User: The target is ribonuclease VapC from Terriglobia.

Target sequence: MNTAGSVLLDTNVVVAYFRGDKDLHPHFVGATPLNLPWVVLGELYYGAQRAQRRQEQLAYIHDLLTYAEVLFPNHETTTTYGQVKSELAQLGKPIPDNDLWIAAMARQYDLPLATRDAHFAHVPRVTTLAW

Starting minibinder: MTDRERKRRVRQLRREVYERFLGDPAGAEEYAREKLRELYGEDYVQRYPSDIDNMVKMILRFTAPR

Backbone model:
Amino acid sequence: MNTAGSVLLDTNVVVAYFRGDKDLHPHFVGATPLNLPWVVLGELYYGAQRAQRRQEQLAYIHDLLTYAEVLFPNHETTTTYGQVKSELAQLGKPIPDNDLWIAAMARQYDLPLATRDAHFAHVPRVTTLAW
Amino acid sequence: MTDRERKRRVRQLRREVYERFLGDPAGAEEYAREKLRELYGEDYVQRYPSDIDNMVKMILRFTAPR
């Protein structure tokens, strides 16, 4: 899998884009490939199940999948998760489990993470983009 | 064509519509449908017209003037 020159998406950025955040539009139509961690896709489907307009939310997700790549975990993802979790525990700064998986993938692939969540600021060797 | 290459071309189509068709939703739709037909083929378009309609709707989402 070749992820060089691409960006990893967090859930809050995708949701903001679905809601029509115009500042995100250039990022989502730009040339840079977009990667969606499997846990983010799961959170998007959970959001769709809870939504007042379920079919509209499913349409947003299905559209995203026509141009973004979904990243599924491999063995290195699990060892990286353990390293990141241990590091954050030693710093006294644990983060939620899904965020921890996202951070692990960002580190594993050396990808910038597009996120609006301040939790990621504490994660060593993970670069964030404030989209 | 690989799935990754198709996704890259869908991203290119989205960028082209955004850059060239602001304020021209009718032209944007015609262009998007033409390009999607080229990318997916006539058999797909005939078999899955609602998928094509959804992609067109999403590609056009920001073409209306402010």
């Amino acid at each position: 899998m070749n992820t060089a020159g691409s960006v990893l998406l967090d859930t809050n950025v995708v949701v903001a884009y679905f809601r029509g955040d115009k500042d995100l539009h250039p990022h989502f139509v730009g040339a840079t490939p977009l990667n969606l961690p499997w846990v983010v896709l799961g959170e998007l489907y959970y959001g769709a199940q809870r939504a007042q307009r379920r079919q509209e939310q499913l349409a947003y997700i299905h559209d995203l999948l026509t141009y973004a790549e979904v990243l599924f975990p491999n063995h290195e993802t699990t060892t990286t998760y353990g390293q990141v979790k241990s590091e954050l525990a030693q710093l006294g700064k644990p983060i939620p489990d899904n965020d921890l998986w996202i951070a692990a993938m960002a580190r594993q692939y050396d990808l910038p993470l597009a996120t609006r969540d301040a939790h990621f600021a504490h994660v060593p060797r993970v670069t964030t983009l404030a989209w | 064509m690989t799935d990754r290459e198709r996704k890259r071309r869908v991203r290119q189509l989205r960028r082209e519509v955004y850059e060239r068709f602001l304020g021209d939703p009718a032209g944007a739709e015609e262009y998007a449908r033409e390009k999607l037909r080229e990318l997916y083929g006539e058999d797909y378009v005939q078999r899955y017209p609602s998928d094509i309609d959804n992609m067109v709707k999403m590609i056009l989402r920001f073409t209306a003037p402010r």

All structures and binding effects here come from computed models of the complex, not from measurements.

The first design is R14A. The binder's Arg14 forms a salt bridge with target Asp63, hydrogen-bonds to Tyr17 and Tyr67, and lies against Val29 and Tyr67. Will alanine let the binder engage the target more strongly?

Model: No, far less strongly in the prediction, so the starting design remains the baseline. The variant has no reliable placement on the target. Alanine offers neither charge nor side-chain hydrogen bonds, so the substitution probably removes a central anchor.

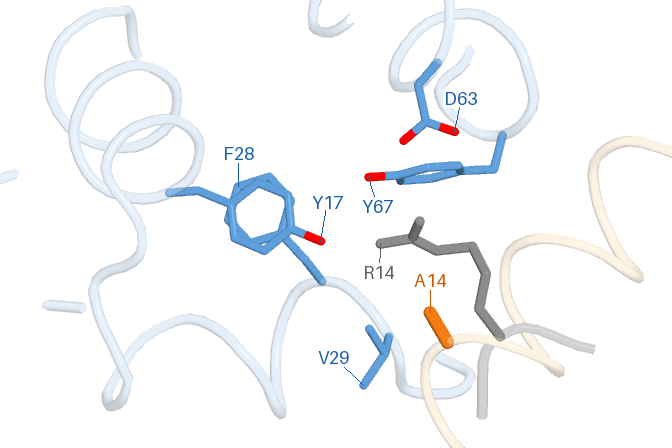
R14A, with the old side chain in gray, the new one in orange, and target residues including Tyr17, Asp63 and Tyr67 in blue. Dashes in these pictures mark polar contacts in a single prediction; the text goes by what most predictions agree on, which may be fewer bonds.

User: Next come Y18W and D51K. Binder Tyr18, in helix 1, touches target His25 and Val29, while binder Asp51, in helix 4, makes no lasting contact. Does this variant retain less affinity than the baseline?

Model: No, it is predicted to hold more, and both substitutions enter the baseline. Trp18 keeps the old contacts and adds target Pro26, although binder Lys7 stops resting against target Ala68. Lys51 has no consistent partner. The broader ring or the altered charge could be helping, and this design cannot separate them.

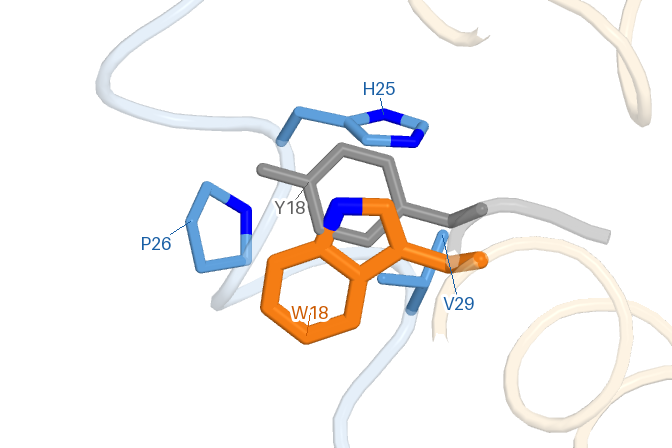
Y18W beside target His25, Pro26 and Val29.

User: Binder Val10 sits against target Thr66 and Tyr67, and Arg14 still bonds to target Tyr17, Asp63 and Tyr67. If V10T and R14E go in, is the complex more or less stable?

Model: Far less stable, as modelled, with no dependable binding arrangement. Glutamate would bring a negative charge up to target Asp63, likely turning attraction into repulsion. Threonine also makes a nonpolar contact more polar, though its share of the loss is unknown.

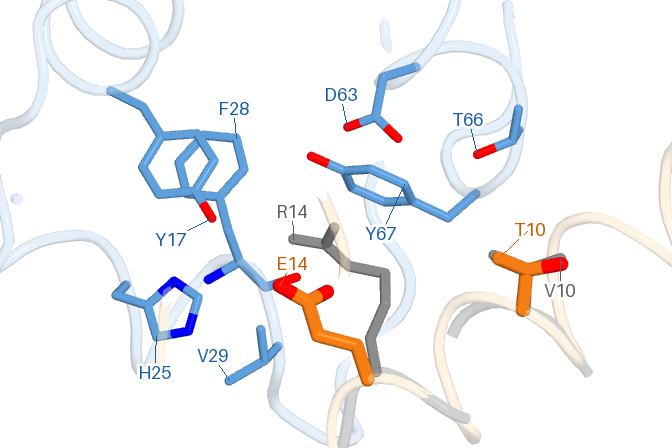
R14E and V10T, overlaid on the earlier design's pose, near target Tyr17, Asp63, Thr66 and Tyr67.

User: Binder Arg4 contacts target Glu69, and Phe62, in helix 4, meets target Tyr17, Gly20, Lys22 and His25. Is binding preserved, improved or reduced following R4I and F62V?

Model: Predicted binding is reduced. Ile4 only grazes Glu69, and Val62 trades the ring's partners for target Val29. Binder Lys7 gains a salt bridge to Glu69, but Arg14 loses Val29 and Arg61 loses its hydrogen bond to the target's Tyr17 backbone. Valine may be too small for this patch, though either substitution could be responsible.

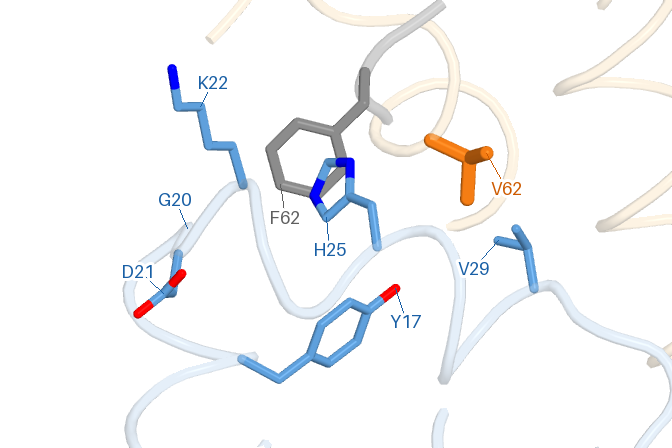
F62V among target Tyr17, Gly20, Lys22, His25 and Val29.

User: Binder Lys7, in helix 1, hydrogen-bonds to the target backbone at Leu65 and Ala68 and runs along Thr66 and Tyr67. Arg14 pairs with target Asp63. What verdict would you give K7Y with R14Y?

Model: Very unfavourable; predicted binding falls steeply, and no clear binding mode emerges. Two flexible, positive side chains become bulky neutral rings, which probably cannot reproduce the salt bridge or the backbone bonds.

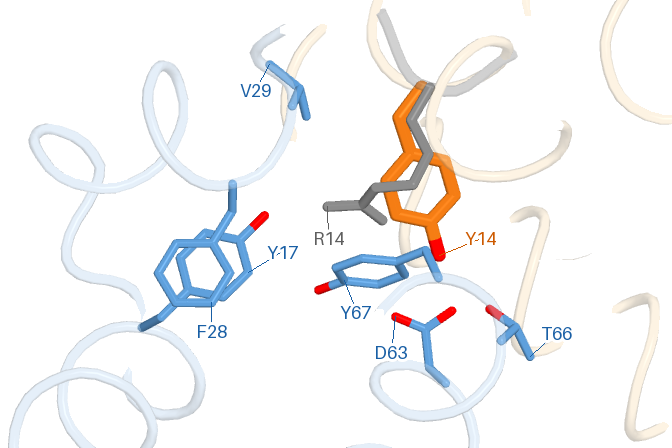
R14Y, superimposed on the earlier design's pose, with target Tyr17, Val29, Asp63 and Tyr67.

User: Binder Arg15 touches target Ala31. Arg61, in helix 4, hydrogen-bonds to the target backbone at Tyr17 and Phe18, while its own backbone bonds to His25. Will R15D with R61M strengthen engagement?

Model: No, it is expected to be far weaker, and the binder's position becomes uncertain. Methionine is long but cannot donate arginine's hydrogen bonds to backbone carbonyls. That is a plausible cause, as is the charge reversal at position 15.

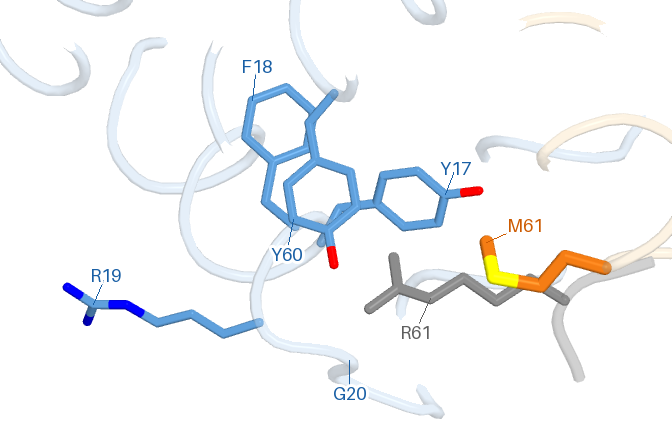
R61M next to target Tyr17, Phe18, Gly20 and Tyr60.

User: R61N and F62W change that same arginine and the neighbouring phenylalanine, which covers target Tyr17, Gly20, Lys22 and His25. Does this variant retain less affinity than the baseline?

Model: Yes, far less by prediction, with no trustworthy docked structure. Asparagine can donate hydrogen bonds but may be too short to reach the target backbone, and tryptophan may crowd the site.

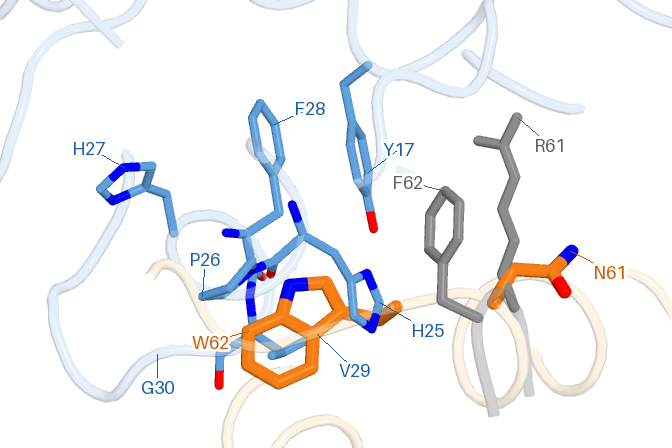
R61N and F62W, laid onto the earlier design's pose, with target Tyr17, His25, Pro26 and Val29.

User: K7L alone replaces the lysine that bonds to the backbone of target Leu65 and Ala68. Would the complex be more or less stable?

Model: Much less stable in the model, which finds no convincing fit. This loss belongs to position 7 alone. Leucine keeps a hydrocarbon surface but lacks lysine's reach and charged tip, suggesting that nonpolar contact is not enough here.

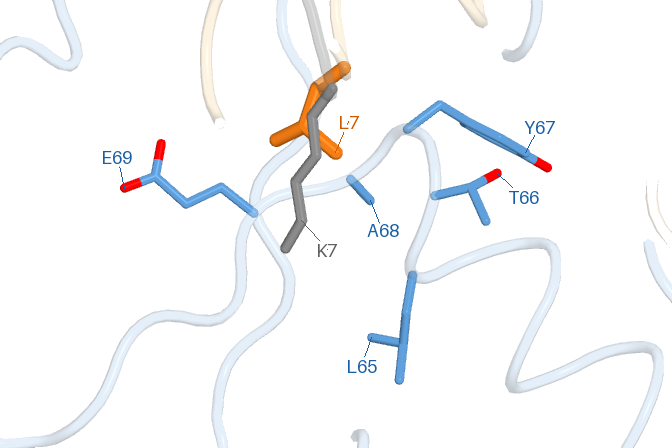
K7L along target residues Leu65 to Glu69.

User: Binder Arg4 rests against target Glu69. Is binding preserved, improved or reduced following R4N?

Model: Greatly reduced, according to the prediction. Asn4 hardly reaches Glu69. Binder Lys7 forms a salt bridge with that glutamate and loses its bond to target Leu65, while Arg15 now touches target Val29 and bonds to its backbone. A long positive side chain may suit the acidic neighbour, but these shifts do not readily explain so large a drop.

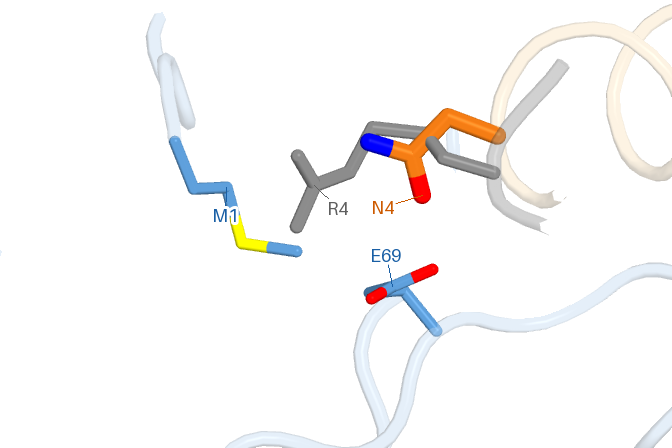
R4N with target Met1 and Glu69.

User: Binder Lys7 bonds to the target backbone at Leu65 and Ala68, and Arg61 does so at Tyr17 and Phe18. What is your verdict on K7Y with R61L?

Model: Strongly unfavourable; computed binding goes far down, and the binder cannot be placed with confidence. The pair probably loosens the grip of helices 1 and 4 on the target backbone at once.

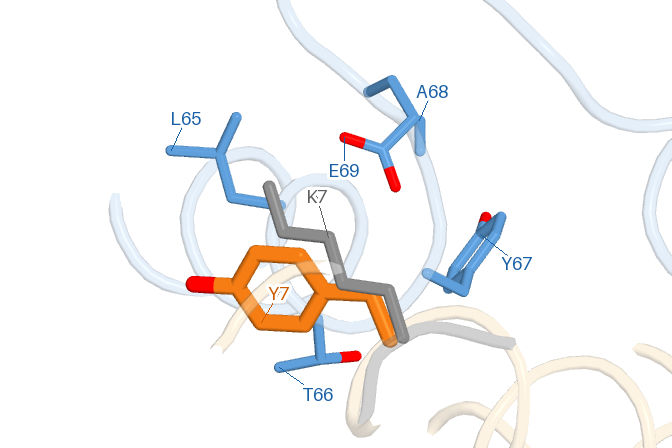
K7Y, overlaid on the earlier design's pose, beside target Leu65 to Glu69.

User: Will K7F alone, replacing the lysine that lies along target Thr66 and Tyr67 and bonds to the flanking backbone, let the binder engage more strongly?

Model: No, predicted engagement is far weaker, again without a well-defined complex. A ring might seem a good partner for target Tyr67, but phenylalanine's side chain cannot donate hydrogen bonds, which this stretch appears to favour.

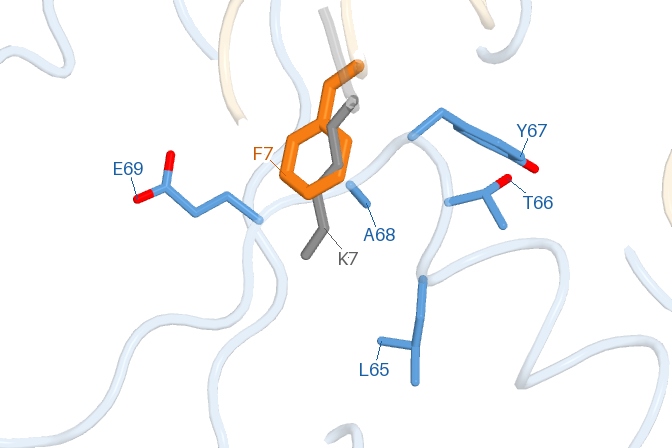
K7F facing target Leu65, Thr66, Tyr67 and Ala68.

User: K7I with R15N replaces that lysine and the arginine touching target Ala31. Does the variant retain less affinity than the baseline?

Model: Yes, it is predicted to retain less. Ile7 touches target Tyr67 and Ala68 without the backbone bonds, and Asn15 bonds to the backbone of target Val29. Binder Val10 loses Tyr67, while Arg14 loses its Val29 contact and its hydrogen bond to Tyr67. Helix 1 seems less well seated, and either substitution may contribute.

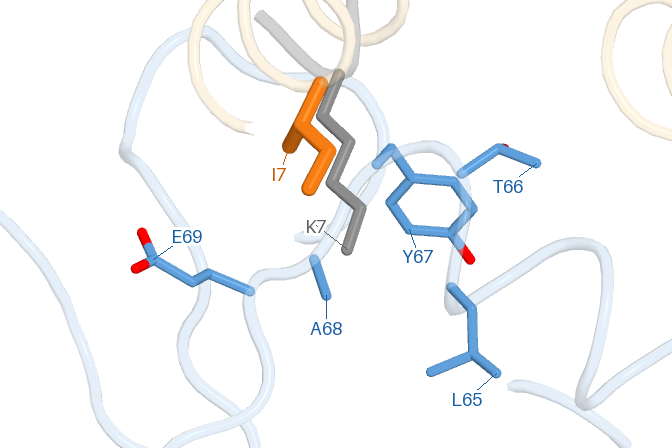
K7I near target Thr66, Tyr67 and Ala68.

User: Binder Trp18 covers target His25, Pro26 and Val29, whereas binder Arg33, in helix 2, has no regular target partner. With W18Y and R33Y, would the complex be more or less stable?

Model: More stable in the prediction, and this becomes the baseline. Tyr18 touches Pro26 and Val29, while Tyr33 makes no lasting contact. Binder Lys7, Asn54 and Phe62 gain contact with target Ala68, Ala59 and Val29, respectively. Lys7 loses its Leu65 bond, Arg14 its Val29 contact and Arg15 its Ala31 contact.

Position 18 is back to its starting residue, so tryptophan is not required. The advantage over the start rests on D51K and R33Y together, perhaps through the binder's fold or charge distribution.

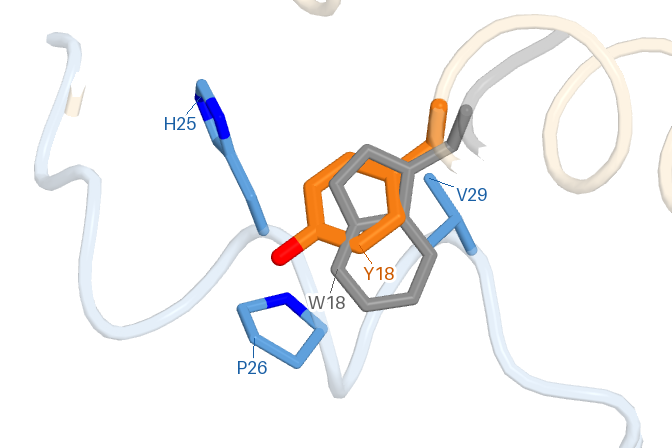
W18Y against target His25, Pro26 and Val29.

User: Binder Met58, in helix 4, lies against target Ala59, Tyr60 and Asp63. Is binding preserved, improved or reduced following M58H?

Model: Improved, as modelled, so His58 joins the baseline. It touches the same residues, so the contacts alone do not explain the gain. A compact polar ring may suit a site shared by a tyrosine and an aspartate better than methionine does.

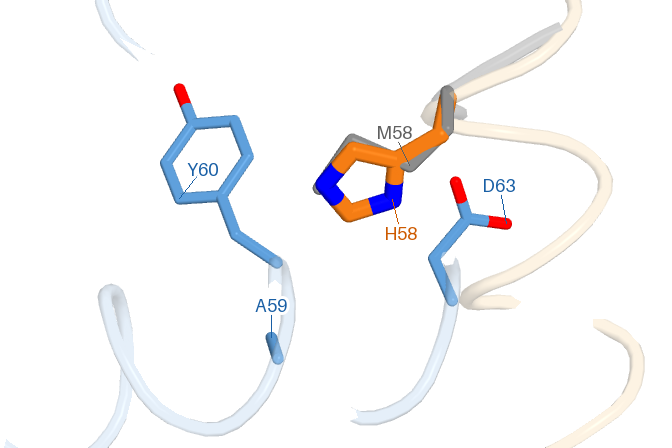
M58H with target Ala59, Tyr60 and Asp63.

User: Binder Tyr18 meets target Pro26 and Val29, and Met55, in helix 4, meets target Thr66. What verdict would you give Y18I with M55R?

Model: Unfavourable; expected binding drops sharply. Ile18 touches target His25 instead, while Arg55 stays on Thr66. Binder Arg61 gains target Tyr60, but Asn54 and Phe62 lose their packing against target Ala59 and Val29, and Pro65 loses its backbone hydrogen bond to target Lys22. Removing the ring or adding a charge in place of methionine may unsettle helix 4.

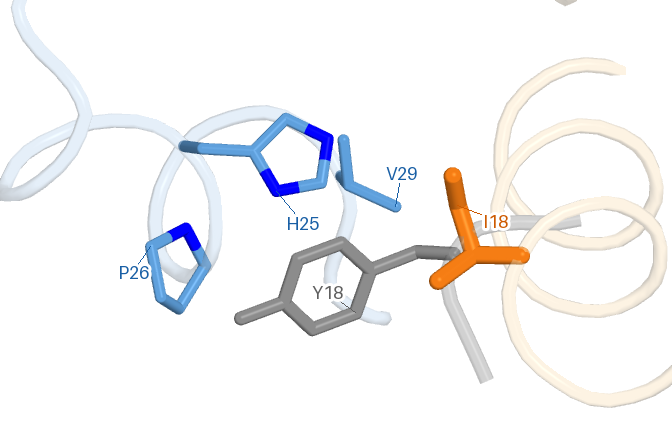
Y18I beside target His25, Pro26 and Val29.

User: Now M55R comes with P65Q. Met55 touches target Thr66, and Pro65, in the binder's tail, bonds through its backbone to target Lys22. Will the pair let the binder engage more strongly?

Model: No, far less strongly by prediction. Arg55 keeps Thr66, and Gln65 touches Lys22 without the hydrogen bond. Binder Arg14, Arg61 and Phe62 gain target Val29, Tyr60 and Gly20, respectively, but Asn54 and Phe62 lose the same packing as in the previous design. That repetition casts suspicion on Arg55, although it is not tested alone.

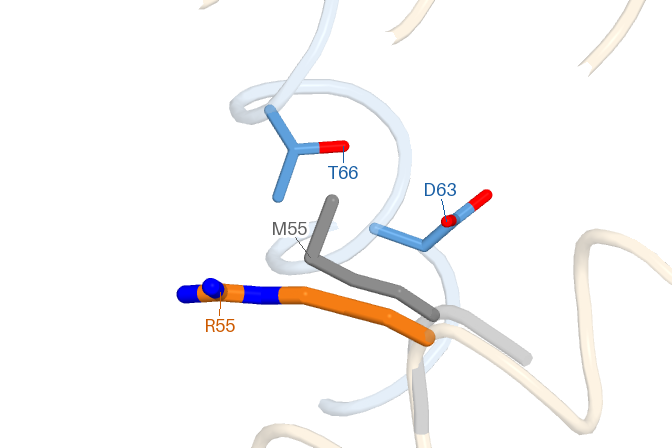
M55R near target Asp63 and Thr66.

User: Binder Asn54 touches target Ala59 and hydrogen-bonds to its backbone, while the terminal Arg66 just brushes target Lys22. Does the N54Y and R66W variant retain less affinity than the baseline?

Model: Yes, its computed affinity is far lower. Tyr54 touches Ala59 without the hydrogen bond, and Trp66 still only skims Lys22. Binder His58 loses Ala59, and Pro65 loses its bond to Lys22. Tyrosine may be too bulky where a small amide fits, though the tryptophan could share the blame.

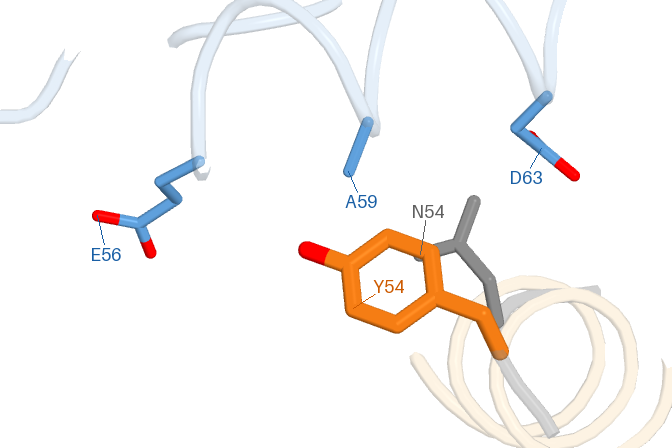
N54Y with target Glu56, Ala59 and Asp63.

User: Binder Arg11, in helix 1, contacts target Pro33 and Tyr67 and bonds to the Tyr67 backbone. Is binding preserved, improved or reduced following R11Q?

Model: Predicted binding is preserved at about the same level, and the baseline keeps Arg11. Gln11 bonds to the backbone of target Phe28 and touches Val29 and Tyr67. Binder Arg14 and Arg15 gain Val29, while Val10 loses Tyr67. The new interactions appear to offset the lost ones.

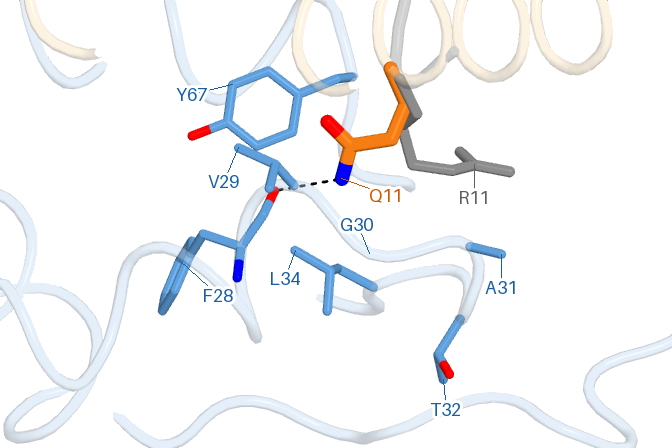
R11Q among target Phe28, Val29 and Tyr67.

User: Which design is best overall, and what does this target want from a binder?

Model: The best carries R33Y, D51K and M58H. It is predicted to bind far better than the start, with a confidently modelled interface.

Final sequence: MTDRERKRRVRQLRREVYERFLGDPAGAEEYAYEKLRELYGEDYVQRYPSKIDNMVKHILRFTAPR

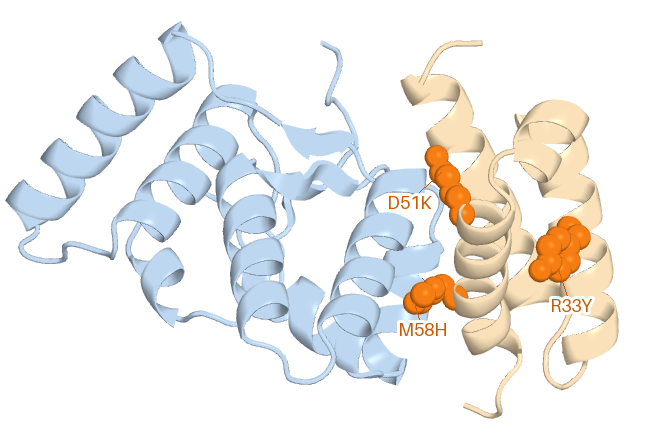
The whole final complex, with the target in pale blue, the binder in pale orange and side chains that differ from the start as orange spheres.

On binder helix 1, the predictions favour long, positive side chains: Arg14 for target Asp63, Tyr17 and Tyr67, Lys7 for the target backbone around Ala68, and Arg4 near target Glu69. Single substitutions support all three. Val10 adds nonpolar contact, position 11 accepts arginine or glutamine, and the better designs keep an aromatic ring at 18, against target Pro26 and Val29.

On helix 4, they favour histidine over methionine at 58. Evidence from paired substitutions also supports keeping Asn54 and Arg61 as hydrogen-bond donors to the target backbone, Met55 against target Thr66, Phe62 against target His25 and Val29, and Pro65 in the tail. Binder Tyr33 and Lys51, taken together, appear to help indirectly.

The predictions argue against hydrophobic or aromatic residues at binder position 7 and against giving up the arginines at 4 and 14. Less certainly, they disfavour replacing Arg61, putting arginine at 55 or placing a bulky ring at 54.